The target is a eukaryotic CYTH domain-containing protein, or possibly one domain of it: MGGTSMIEVERKFAPPDLVQLARRVEELGGKRVSEASFTDVYFDTPDCALTRRDIWLRRRDDEWELKLPALRDLLPVSSTCEDLCGIDDTLRDAALAPFADFATTRSKFALGGCSIDADTASFGHAVMEIEVLCADASGVEAAEAEIARVADLVGAKPLTSALGGKLETYIRRHAPAVLQALVEEGILSRK

The starting design is a 65-residue minibinder with three helices: MTKEEVDEIFDEAEENGIPLTLGTQLRLLLEVLNSPPAEDMTTDEVLEHFSERLREYVIAKIEAQ

The site is largely hydrophobic. The target's strands supply L57, W64 and L66, its helices add I87, T90 and A94, and its loops contribute I55, L96 and a leucine-rich stretch from L68 to L75. Target R53 offers a positive charge. All structures and shifts in binding described here are computed, and none has been checked by experiment.

## Aromatics on two helices

Which way does binding move with L26Y+L47F? Sharply downward, the prediction says. Binder L26, on helix 2, originally nestles against target L57, T90 and L96, while binder L47, on helix 3, meets target L68 and P69. The mutant cannot be placed reliably. Bulky rings may fit poorly, but neither change can be blamed alone.

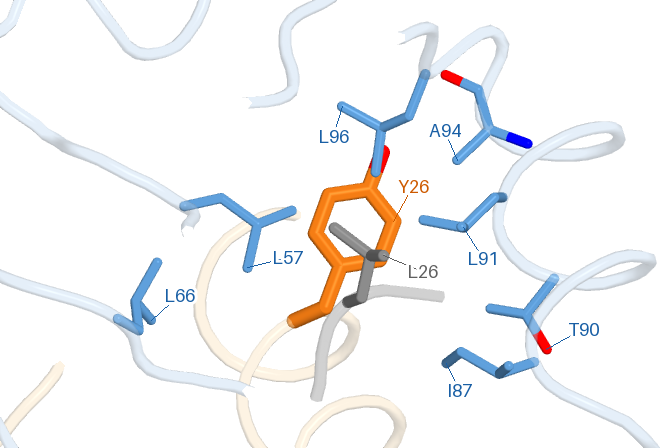
L26Y near target L57, T90 and L96, with the old side chain gray, the new one orange and target residues blue. In every panel, a dashed line is a polar contact in that particular model; the text goes by what most predictions agree on, which may be fewer bonds.

## Methionine in helix 2

Is binding better after L29M? No, it is predicted to be worse. The leucine touches target I55 and L66, whereas methionine trades L66 for L68. Binder F10 and Q25 also lose target L74, suggesting that the flexible chain seats the binder less well than branched leucine.

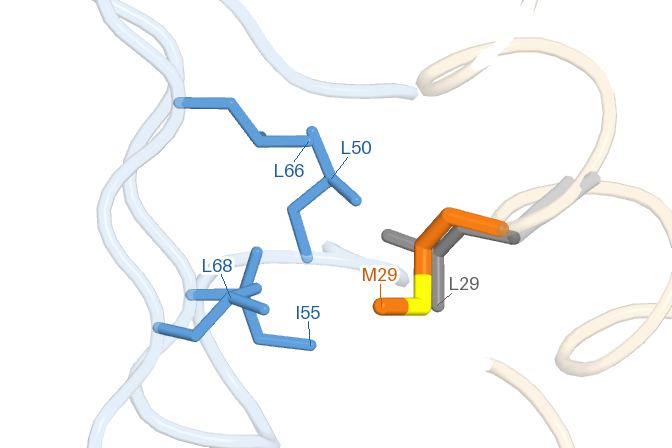
L29M among target L50, I55, L66 and L68.

## Proline in the loop

How does A38P alter the interaction? It leaves predicted binding about the same, and the starting design remains the running best. Binder A38, between helices 2 and 3, hydrogen-bonds to target R53 through its backbone. Proline keeps no lasting contact, so that bond appears dispensable.

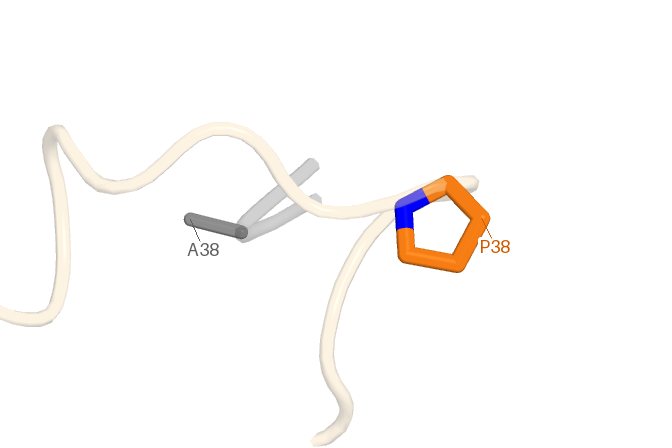
A38P, with the old binder laid onto the new pose.

## Tryptophan at position 26

Does L26W strengthen, weaken or preserve binding? It weakens it greatly, by this estimate. Leucine fits against target L57, T90 and L96, but tryptophan yields no trustworthy bound arrangement. Its double ring is probably too large for the pocket.

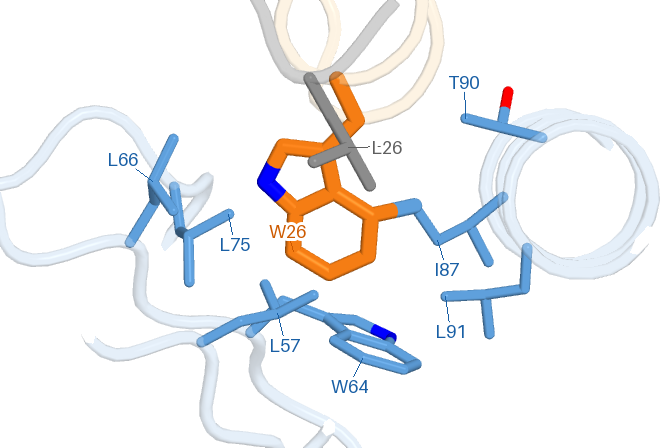
L26W with target L57, W64, L66, I87 and T90.

## Changes on helices 1 and 3

Where does D7E+S51M take binding? Upward: predicted binding improves, and this mutant becomes the running best. Binder D7 forms a salt bridge with target R72, while E7 only grazes target L74. Binder S51 has no regular partner, but M51 reaches target L71. On helix 1, K3 and V6 gain target L74, and F10 moves from it to target L75.

Extra hydrophobic contact along this target loop plausibly outweighs the lost salt bridge, though neither change is tested alone. Both carry forward.

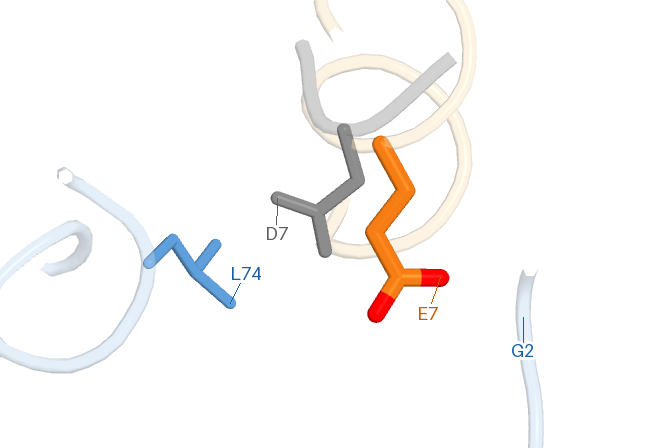
D7E near target G2 and L74, with the old binder laid onto the new pose.

## The N-terminus and position 47

Does M1I+L47W bind better? No, the modelled binding is worse. Binder position 1 has no stable contact either way. Tryptophan at 47 exchanges leucine's hold on target L68 and P69 for L71, making it the likelier cause, although the pair is not separated.

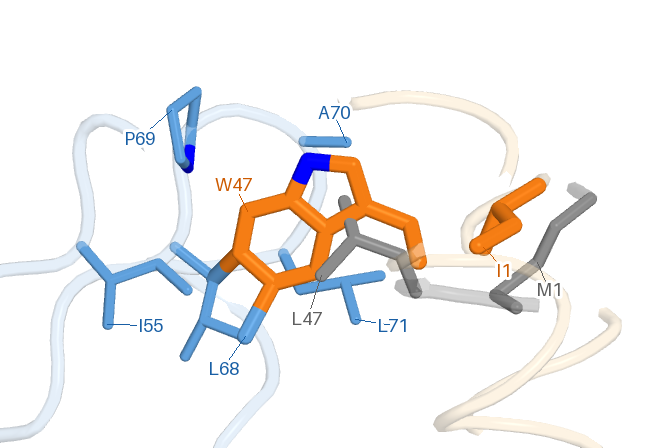
M1I+L47W, with target I55, L68, P69 and L71.

## Histidine and aspartate

What does L22H+T43D do to the interaction? It is predicted to diminish it severely. Binder L22, on helix 2, lies against target W64, E65 and L66; histidine leaves these for target S79. On helix 3, T43 skims target R53 and P69, and D43 makes a salt bridge with R53, while binder V46 loses that arginine. The new charge pair apparently cannot repay the lost packing.

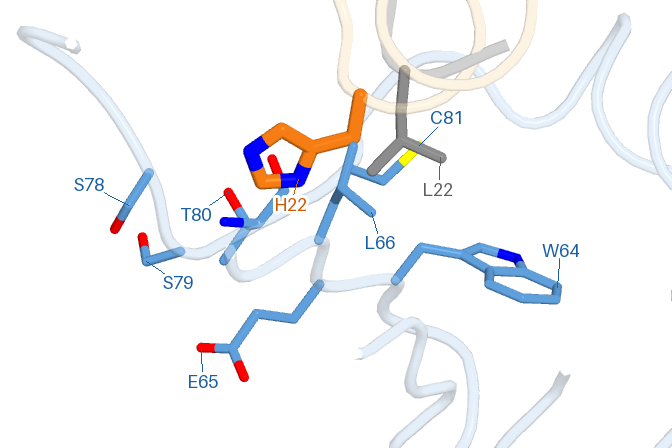
L22H beside target W64, E65, L66 and S79.

## Two neighbouring loop residues

Is binding stronger, weaker or preserved with A38S+E39G? Weaker, by this estimate. Binder A38's backbone bond to target R53 disappears, as does E39's faint contact with it. Since A38P loses the same bond without evident cost, added loop flexibility or the missing negative charge may matter more.

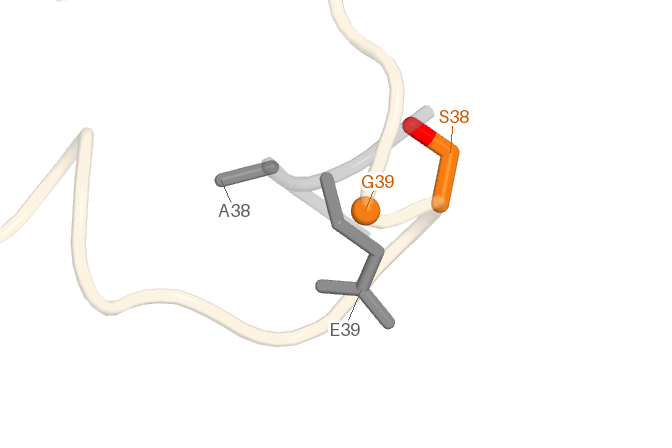
A38S+E39G, with the old binder superimposed on the new pose.

## A charge reversal

In which direction does R27E move binding? Downward, in the prediction. Binder R27, on helix 2, only brushes target T90, while glutamate hydrogen-bonds to it. Elsewhere, binder M41 loses a backbone bond to target R53. This exchange does not clearly explain the decline.

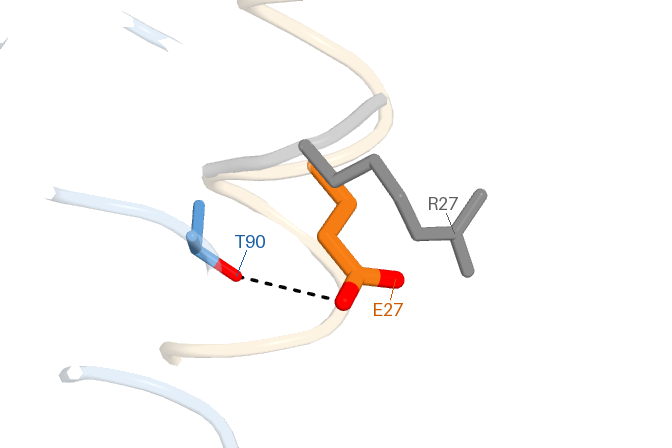
R27E next to target T90.

## Tyrosine in the loop

Is A38Y an improvement? No, it is expected to bind worse. Tyrosine retains alanine's backbone hydrogen bond to target R53, so the contacts leave this result unexplained.

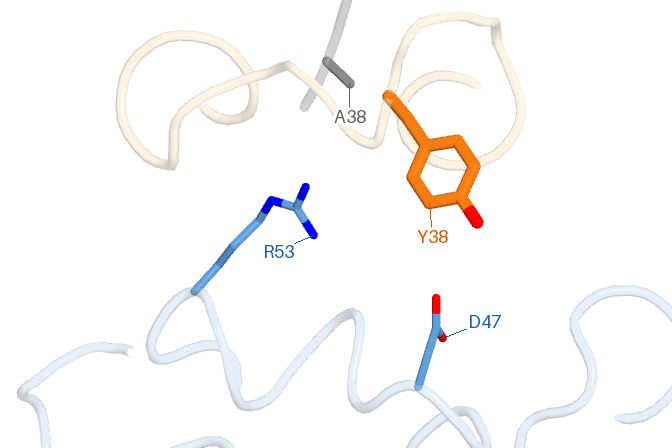
A38Y with target D47 and R53.

## Arginine at position 30

How does L30R affect the interaction? The computed interaction is much diminished. Binder L30, on helix 2, rests on target A94. Arginine keeps that contact and hydrogen-bonds to the backbone of target D93, but other contacts slip, including binder L29 with target L66. A long, charged side chain probably sits badly on this nonpolar patch.

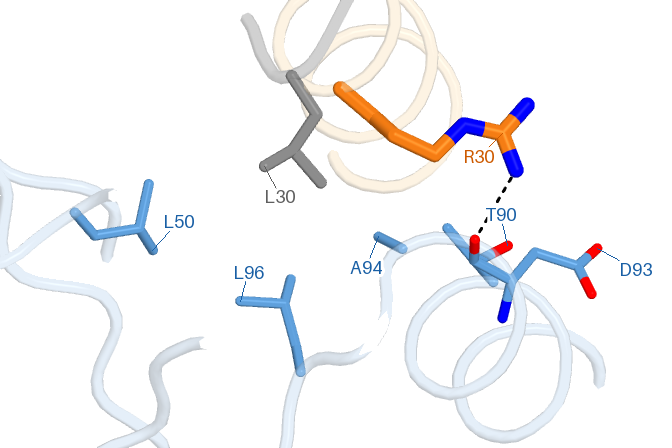
L30R near target D93, A94 and L96.

## Position 29 revisited

With D7E+S51M in place, does L29M strengthen, weaken or preserve binding? It again weakens it, by this estimate. Leucine here spans target I55, L66 and L68, while methionine holds only I55. Binder L47 also shifts off target L68 and P69. Agreement across both backgrounds suggests that shape matters as well as hydrophobicity.

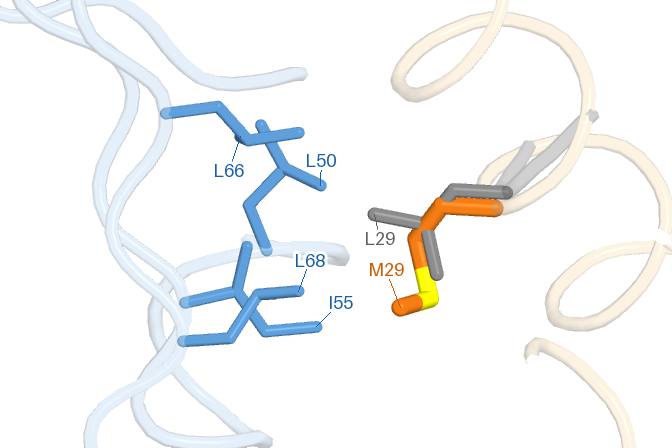
L29M surrounded by target L50, I55, L66 and L68.

## Phenylalanine at position 26

Which way does L26F send binding? Steeply down, according to the prediction. Phenylalanine keeps leucine's contacts with target L57, T90 and L96 and adds L66 and I87. Touching more need not mean fitting better: as with tryptophan, the ring may crowd the pocket.

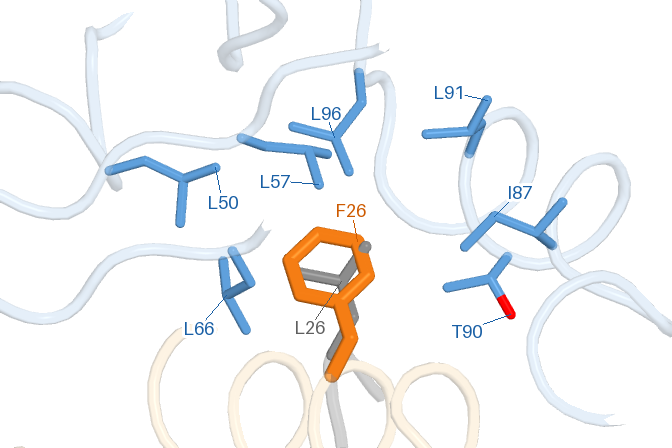
L26F among target L57, L66, I87, T90 and L96.

## Adjacent changes in helix 2

Is binding better after Q25L+L26M? No, it is computed to be worse. Binder Q25 lightly meets target L75 and P76, and leucine settles onto P76. Methionine at 26 keeps target L57 and gains L66 but gives up T90 and L96. That fits a preference for leucine at 26, although Q25L may contribute.

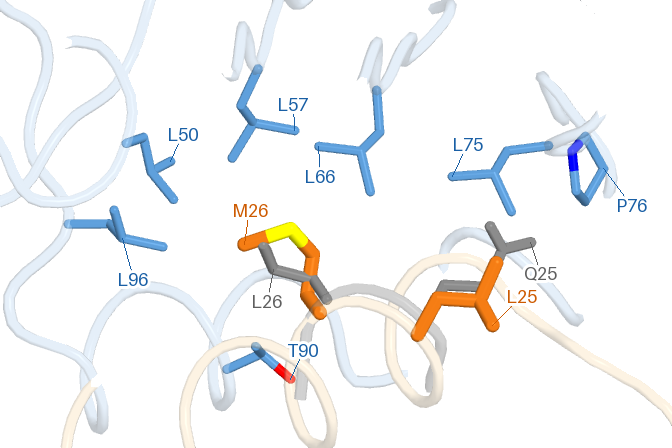
Q25L+L26M with target L57, L66, P76, T90 and L96.

## Phenylalanine at position 33

What happens to the interaction with L33F? It is greatly diminished in the prediction. Binder L33, on helix 2, only just reaches target A49, L50 and R53, whereas phenylalanine presses against them. Binder M41 also loses its backbone bond to R53. The ring may be too bulky for this spot.

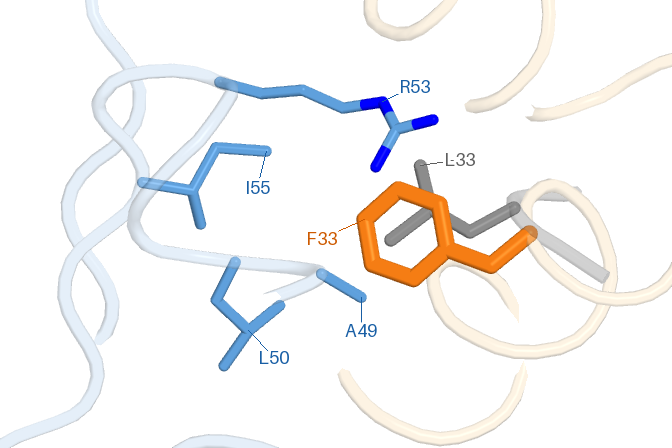
L33F beside target A49, L50, R53 and I55.

## Glycine and glutamate

Does T21G+L33E raise, lower or preserve binding? It roughly preserves it, by this estimate, and is not carried forward. Glycine loosens binder loop residue T21's contact with target D83, while glutamate turns L33's light touch on target R53 into a salt bridge. A loss and a gain may cancel, or both may be small.

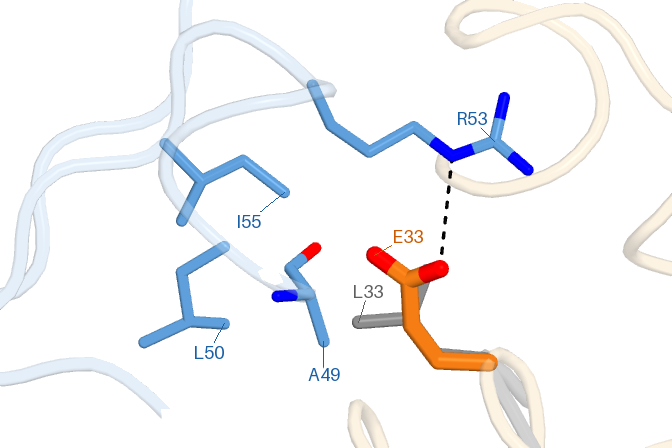
L33E near target A49, L50, R53 and I55.

## Leucine at position 23

Where does binding go with G23L? Upward: it is predicted to improve, giving a new running best. Binder G23, on helix 2, scarcely reaches target I87 and T90, but leucine lies against both and against G86. Binder R27 gains a hydrogen bond to target T90, and binder L30 picks up target L96. Leucine probably fills unused space and may also steady the helix. Binder M41 loses its bond to target R53 here too, so that loss alone is a poor explanation for earlier declines.

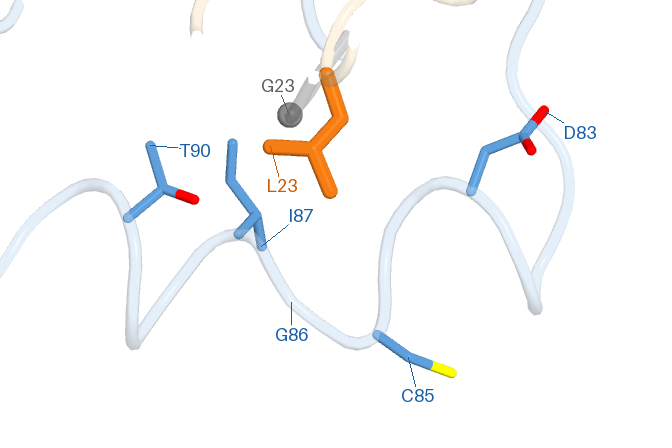
L23 replacing G23, near target G86, I87 and T90.

## What the target wants

The best design overall carries D7E+G23L+S51M and is predicted to bind far better than the start, with a confidently modelled interface: MTKEEVEEIFDEAEENGIPLTLLTQLRLLLEVLNSPPAEDMTTDEVLEHFMERLREYVIAKIEAQ

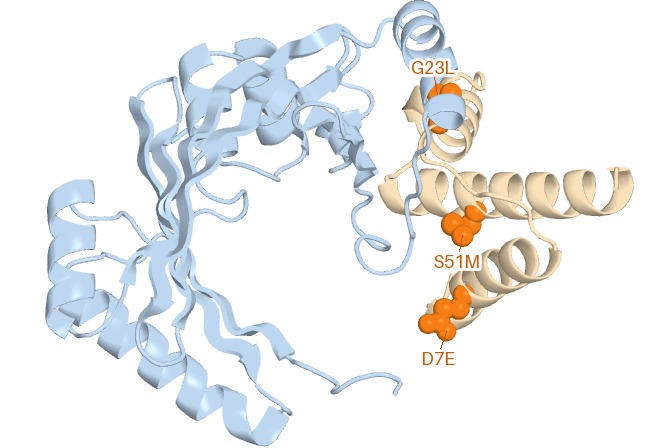
The final complex, with the target pale blue, the binder pale orange and the changed side chains as orange spheres.

The predictions favor a row of leucines on binder helix 2. L22 covers target W64 to L66, L23 meets target I87 and T90, L26 sits against target L57, T90 and L96, L29 touches target I55 and L68, and L30 rests on target A94 and L96. Nonpolar binder residues V6, F10, L47, F50 and M51 extend the interface along the target loop from L68 to P76, with M51 favored as part of a pair with E7.

The predictions argue against aromatic rings at binder positions 26 and 33, tyrosine at 38, methionine at 29, glutamate at 27 and arginine at 30. Histidine at 22, methionine at 26 and rings at 47 are also suspect, though seen only alongside other changes. Neither mutant with a new salt bridge to target R53 comes out ahead. The favored approach is to keep the leucines that already fit and add aliphatic side chains where small residues leave room.